Mutating a Minibinder Against an Anti-Sigma Factor Antagonist

The target is an anti-sigma factor antagonist from Streptosporangiaceae.

Target sequence: MAELHISTEPITSDAGDGGSSGSLGVVTVRGTLDFITHEAASELFDKAFAQYGPHLVMDLLGLDFLDSRATGLLVSCWKRALDEGGWLALVAVEKGAARALWITGLASHVPVFPTVEAALAAAPPRAPQ

Starting binder sequence: GVRDLVRRLKRIVKELREKGMNELADELQQLVEEAEPFERGESPVHKDTLELFDFVAKDKGMDELEEVVKELKALQ

Structure prediction before any mutation:
Amino acid sequence: MAELHISTEPITSDAGDGGSSGSLGVVTVRGTLDFITHEAASELFDKAFAQYGPHLVMDLLGLDFLDSRATGLLVSCWKRALDEGGWLALVAVEKGAARALWITGLASHVPVFPTVEAALAAAPPRAPQ
Amino acid sequence: GVRDLVRRLKRIVKELREKGMNELADELQQLVEEAEPFERGESPVHKDTLELFDFVAKDKGMDELEEVVKELKALQ
Repeated sequence: MAELHISTEPITSDAGDGGSSGSLGVVTVRGTLDFITHEAASELFDKAFAQYGPHLVMDLLGLDFLDSRATGLLVSCWKRALDEGGWLALVAVEKGAARALWITGLASHVPVFPTVEAALAAAPPRAPQ
Repeated sequence: GVRDLVRRLKRIVKELREKGMNELADELQQLVEEAEPFERGESPVHKDTLELFDFVAKDKGMDELEEVVKELKALQ
């Protein structure tokens, strides 16, 4: 049975400019993203956008498997972030379960970082909500 | 027609394999082997899979794939 765990947390900064910073969410994905878990993932990503979008960091380091349909979902999420005036970054490594990002060329269009910390350091300024 | 679509898909599958995109090629190969949904005017491909094919077609300059994606999206 395929297992999927997705959690989303707001950004907390020790050196931040206060609680009025614009929202950004870190979506952590663990396990298997395939046809069995796809719709659950899609719904959870929609919720992350509603709560913290359009600025998200998707941490994919915990993935065990990513199929073509799920890679397409990431394309859709990236386009949604851009359409809403936001930013999407992915956390992944080329020799991991998310190697499709490089094979398809998506990593040349969506910012990809090896760690969440690096992605957060690159995040653009956000207007207070 | 379906026979023309199947010929086009076979060419696209070959091109995808040459570019090292074997998982995508495998998915299209399944469509080549199971043409029945096309005959009923139904799309057998999930919308998110079509988004990936659309992205790949544009990124890699694969015009025939882009045309096929448009046709499959019209069946949704």

All structures and binding effects described here are computed predictions, not measurements.

The first candidate carries Glu51Asp in the binder's third helix, and its predicted engagement of the target falls below that of the starting design, our baseline. Glu51 forms a salt bridge with target Lys79, whereas the shorter aspartate hydrogen-bonds to target Ser76. Binder His46 also loses its hydrogen bond to target Glu39. Shortening the side chain may unsettle this part of the interface.

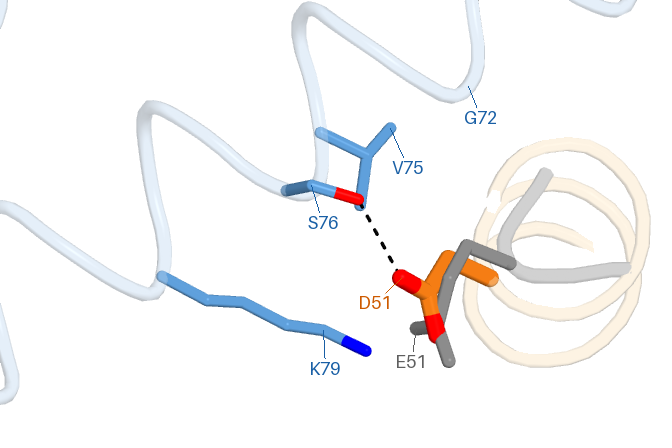
Glu51Asp near target Val75, Ser76 and Lys79, with the old side chain gray, the new one orange and target residues blue. These views use one predicted model apiece and draw its polar contacts as dashes; the description keeps to bonds found in a majority of the models.

Swap in Glu23Asp, in the second helix, and predicted binding stays about level with the baseline. Glu23 has no consistent partner on the target, and aspartate only grazes target Ser68, so little is gained or lost.

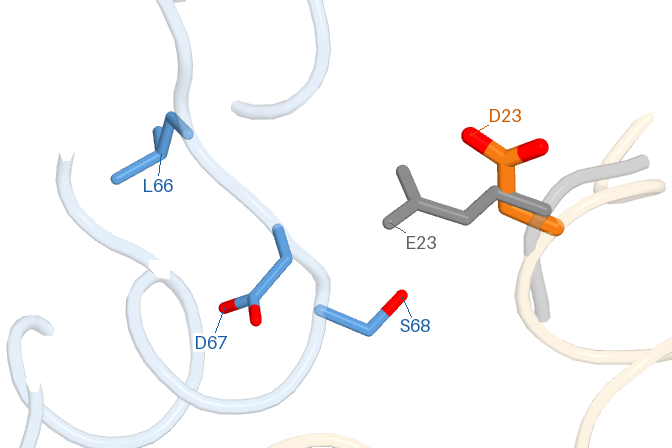
Glu23Asp beside target Leu66, Asp67 and Ser68.

Introduced into the baseline, Asp59Glu does not appreciably alter modelled binding. Asp59, in the third helix, rests against target His109, and the longer glutamate hydrogen-bonds to that same residue. One interaction seems to substitute for the other.

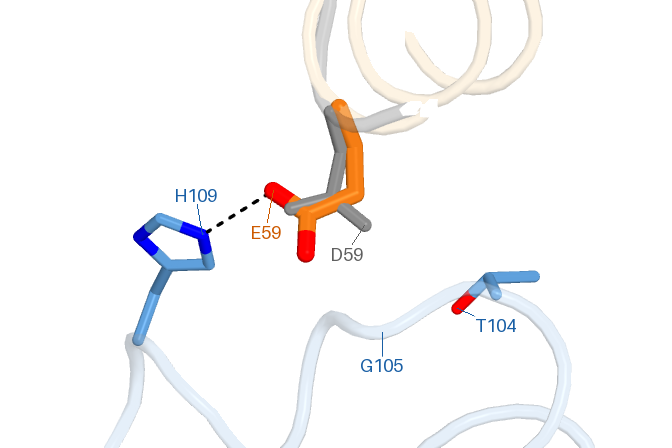
Asp59Glu with target Thr104, Gly105 and His109.

If the binder undergoes Glu23Lys, the complex is expected to form about as readily. Neither side chain holds a steady contact with the target, which probably explains why even a charge reversal is tolerated.

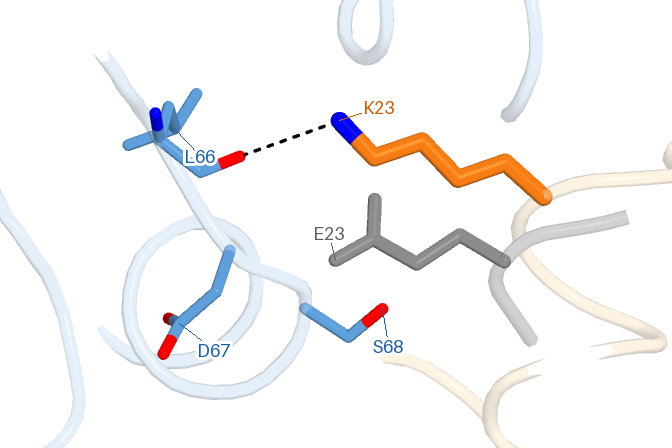
Glu23Lys beside target Leu66, Asp67 and Ser68.

The predicted effect of Glu51His is that binding becomes neither stronger nor weaker. Histidine trades the salt bridge with target Lys79 for a hydrogen bond to target Ser76, while binder Glu27 loses a hydrogen bond to target Ser68. Aspartate makes the same trade at position 51 and fares worse, so the missing salt bridge alone is unlikely to explain its result.

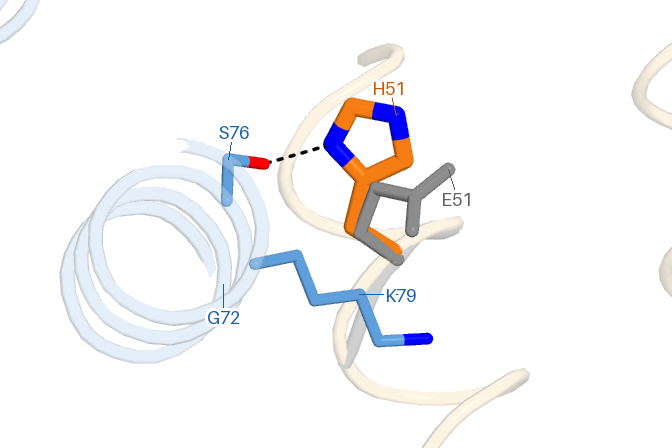
Glu51His near target Gly72, Ser76 and Lys79.

With Val56Thr, predicted target engagement drops sharply. Val56, in the third helix, packs against target Thr104, which threonine hardly reaches, and the bond between binder His46 and target Glu39 disappears. Threonine resembles valine in shape but has a hydroxyl in place of a methyl group, suggesting that this spot needs a nonpolar surface.

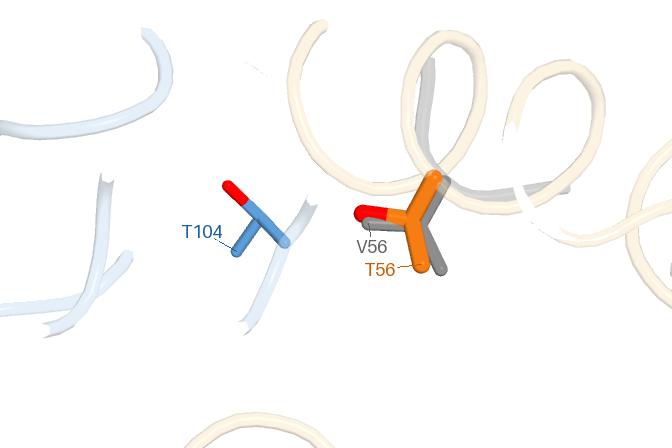
Val56Thr next to target Thr104.

Put in Phe55Lys and the binder is modelled as much weaker. Phe55 extends from the third helix into a largely hydrophobic patch formed by target Val75, Trp78, Gly105, Leu106 and His109. The lysine candidate cannot be placed reliably on the target, so its contacts are unknown. A flexible, charged chain is plausibly a poor replacement for an aromatic ring in such surroundings.

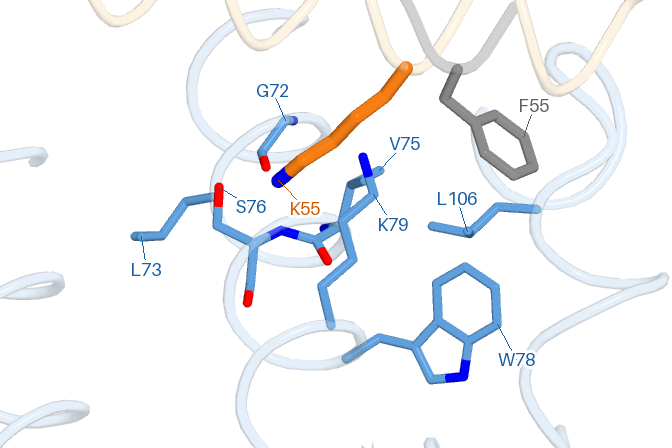
Phe55Lys laid onto the earlier design's pose, near target Val75, Trp78, Lys79 and Leu106.

Made in the baseline, Phe55Tyr impairs predicted binding. Tyrosine keeps most of the ring's packing and forms hydrogen bonds to target His109 and the backbone of target Gly105, although binder Asp59 no longer leans on His109. The new bonds may not repay the cost of accommodating a hydroxyl and stripping it of water. Both substitutions at position 55 point to a preference for a nonpolar ring.

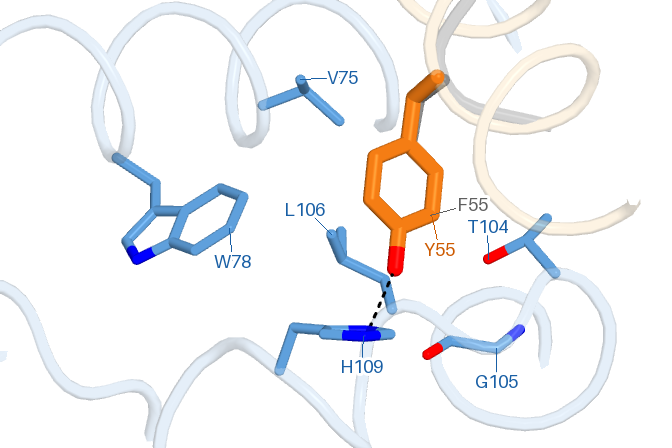
Phe55Tyr among target Val75, Trp78, Gly105, Leu106 and His109.

If the binder takes on Leu52Val, its complex is predicted to form far less readily. Leu52, in the third helix, lies against target Ser68, Thr71 and Thr104. The shorter valine falls short of Thr104, and binder His46 again gives up its bond to target Glu39. Leucine's length seems necessary to span this site.

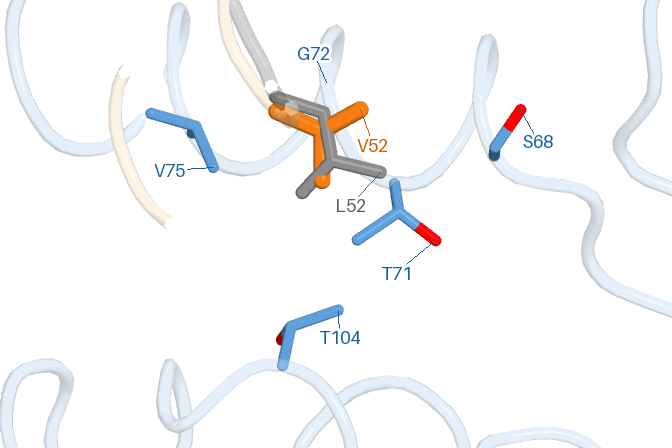
Leu52Val facing target Ser68, Thr71 and Thr104.

The expected effect of Gly20Asn is little change in binding. Either residue, in the loop before the second helix, merely brushes target Ile103. Binder Asp59 loses its packing on target His109 without an evident penalty, so that contact appears dispensable.

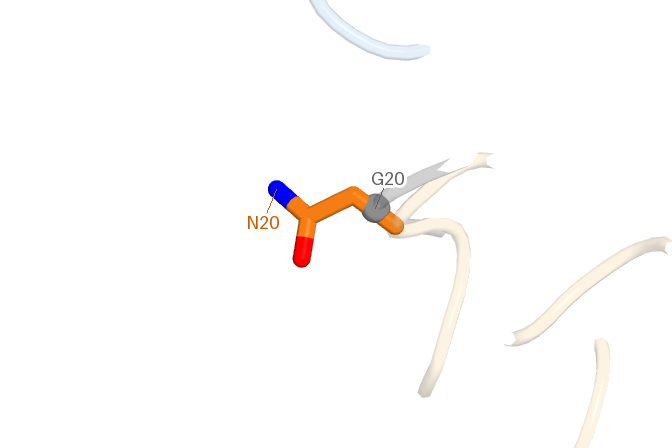
Gly20Asn, with no target residue close enough to be drawn.

For Leu52Trp, computed engagement is greatly reduced relative to the baseline. Tryptophan retains leucine's partners and adds target Gly72, and binder Glu34 gains a salt bridge with target Arg69. However, binder Phe55 comes away from target Val75, Trp78 and Gly105. The bulky indole probably shifts the helix, so that local gains come at the expense of a neighbor's fit.

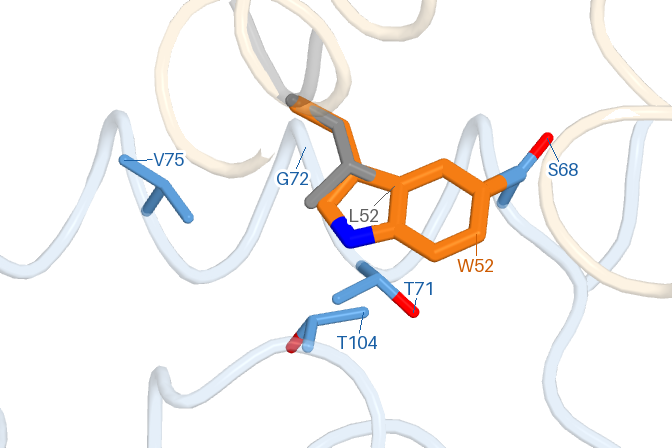
Leu52Trp facing target Ser68, Thr71, Gly72 and Thr104.

Swap in His46Trp and the binder is predicted to end up weaker. His46, in the loop before the third helix, hydrogen-bonds to target Glu39 and packs against target Arg69, whereas tryptophan finds no lasting contact. Binder Glu27 also loses its bond to target Ser68 and moves close to the like-charged target Asp67. The larger ring seems unable to take over histidine's polar role.

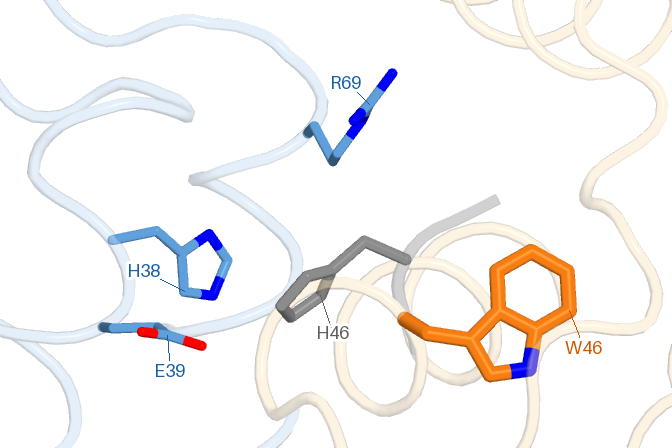
His46Trp near target His38, Glu39 and Arg69.

Placed in the baseline, Glu23His leaves modelled binding essentially unchanged. Histidine, like the glutamate it replaces, makes no persistent target contact. In this baseline, position 23 accepts acidic, basic and aromatic side chains alike.

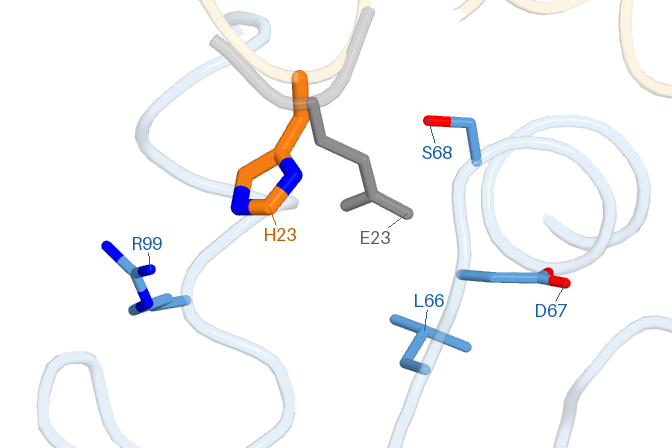
Glu23His with target Leu66, Asp67, Ser68 and Arg99.

If the binder undergoes Leu31Phe, the complex is expected to form more readily, and this candidate becomes the new baseline. Neither residue at this second-helix position steadily touches the target, and the only interface change is the loss of packing between binder Asp59 and target His109. The contacts do not explain the gain, although better packing within the binder is one possibility.

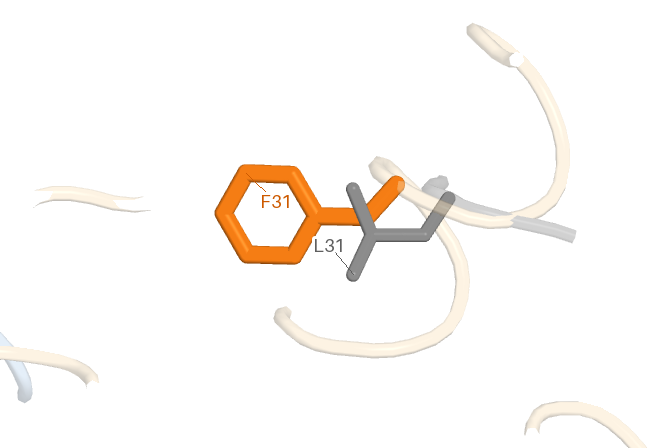
Leu31Phe, with no target residue near enough to be drawn.

The predicted effect of His46Glu on the new baseline is much weaker binding. Glutamate keeps the packing on target Arg69 and forms a salt bridge with it, but the hydrogen bond to target Glu39 is gone. A carboxylate normally cannot donate that bond and may repel Glu39. Both replacements for His46 lose this link, which suggests that it matters more than a new ion pair.

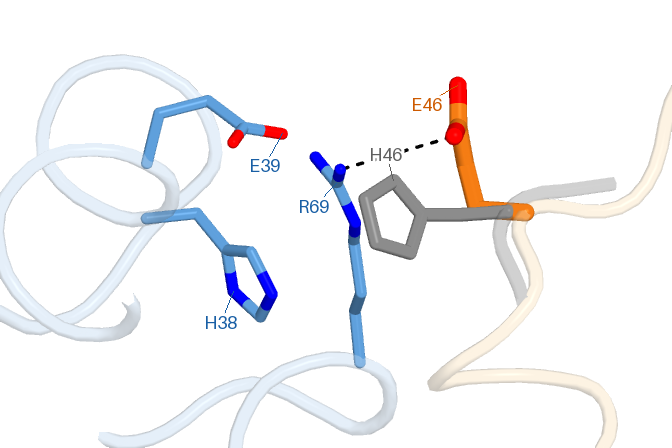
His46Glu near target His38, Glu39 and Arg69.

With Glu51Arg, predicted engagement improves greatly, and the mutation joins Leu31Phe in the baseline. In place of the salt bridge to target Lys79, arginine hydrogen-bonds to target Ser76 and packs against target Val75. Binder Phe55 loses contact with Val75 and Trp78, while binder Glu23 settles against target Arg99 and Ile103, and binder Leu24 against Ile103. Aspartate and histidine also bond to Ser76, so the advantage probably lies in arginine's long reach to Val75 and the accompanying adjustment of the interface.

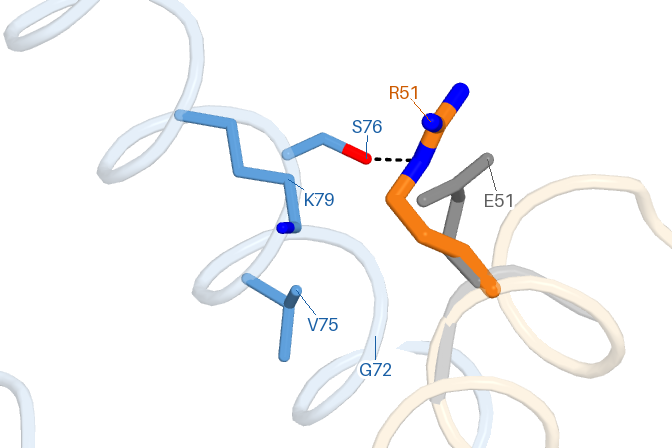
Glu51Arg near target Val75, Ser76 and Lys79.

Substitute Lys60Arg into this baseline and the result is a weaker predicted binder. Lys60, at the end of the third helix, hydrogen-bonds to the backbone of target Ile103 and packs against target Thr104. Arginine keeps the bond but not the packing, and contacts between binder Glu23 and target Arg99, and between binder His46 and target His38, also slip. Since the charge is conserved, the broader guanidinium group may simply fit less well.

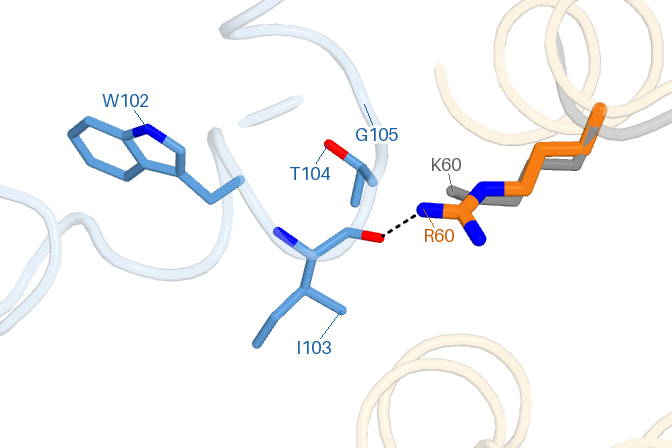
Lys60Arg beside target Trp102, Ile103, Thr104 and Gly105.

Swapped into the baseline, Glu27Asp severely impairs computed binding. Glu27, in the second helix, hydrogen-bonds to target Ser68 through both its side chain and its backbone. With aspartate, the backbone bond is lost. The shorter side chain may be unable to reach Ser68 while leaving the helix suitably placed.

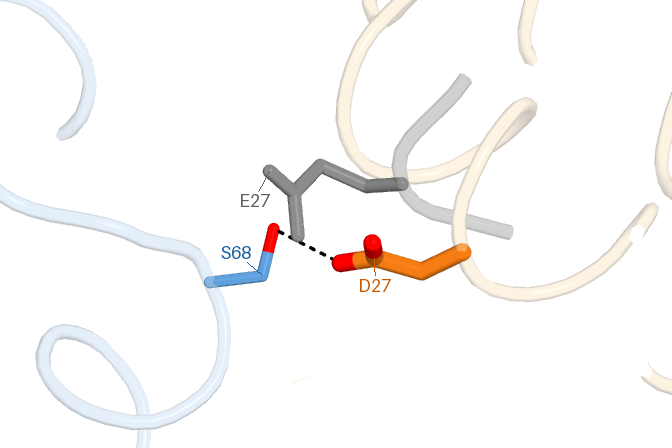
Glu27Asp at target Ser68, with the old binder laid onto the new pose.

If the binder undergoes Leu52Gly, the complex is predicted to form much less readily. Glycine has only glancing contact with target Ser68, Thr71 and Gly72, leaving leucine's space unfilled, and it tends to destabilize helices. Binder Glu23 also parts from target Arg99 and Ile103. Taken with valine and tryptophan, this suggests that position 52 has a narrow size requirement.

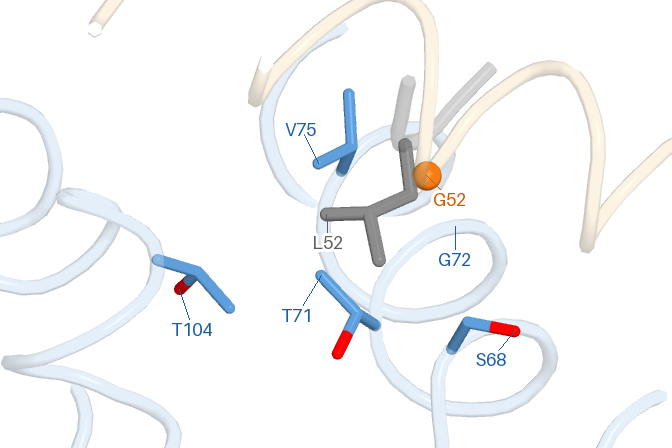
Leu52Gly facing target Ser68, Thr71, Gly72 and Thr104.

The best design overall carries Leu31Phe and Glu51Arg. Its interface is modelled with confidence, and it is predicted to bind far better than the starting design.

Final binder sequence: GVRDLVRRLKRIVKELREKGMNELADELQQFVEEAEPFERGESPVHKDTLRLFDFVAKDKGMDELEEVVKELKALQ

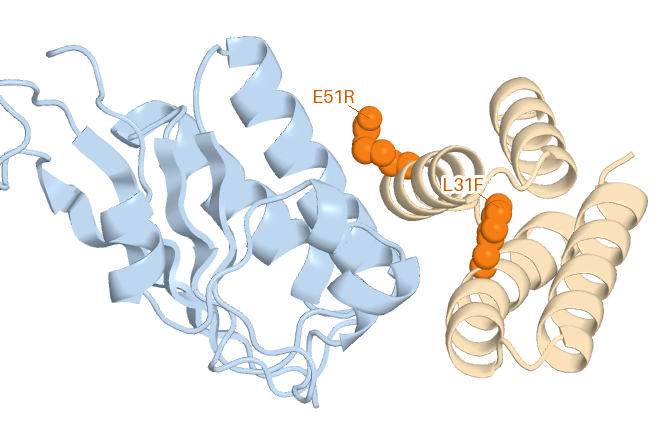
The whole final complex, with the target pale blue, the binder pale orange and the side chains that differ from the start shown as orange spheres.

For this target, the predictions favor a closely fitted nonpolar center on the binder's third helix: Leu52 against target Ser68, Thr71 and Thr104, Phe55 against target Gly105, Leu106 and His109, and Val56 against target Thr104. Around it they favor polar side chains of the proper reach, with binder Arg51 at target Val75 and Ser76, binder His46 at target Glu39, binder Glu27 at target Ser68, and binder Lys60 at target Ile103 and Thr104. They prefer phenylalanine at binder position 31, for reasons the interface does not reveal. Binder Asp48 lies against target His38, Arg69 and Leu73, but its importance is untested. Positions 20, 23 and 59 tolerate the substitutions tried, although Glu23 forms a salt bridge with target Arg99 in the final model and may no longer be so free.

The predictions argue against added polarity at positions 55 and 56, a smaller or much larger residue at 52, aspartate at 27 or 51, arginine at 60, and an acidic or bulky replacement for His46. Throughout, a new hydrogen bond or salt bridge is a less dependable guide to predicted binding than the fit of a side chain and its neighbors.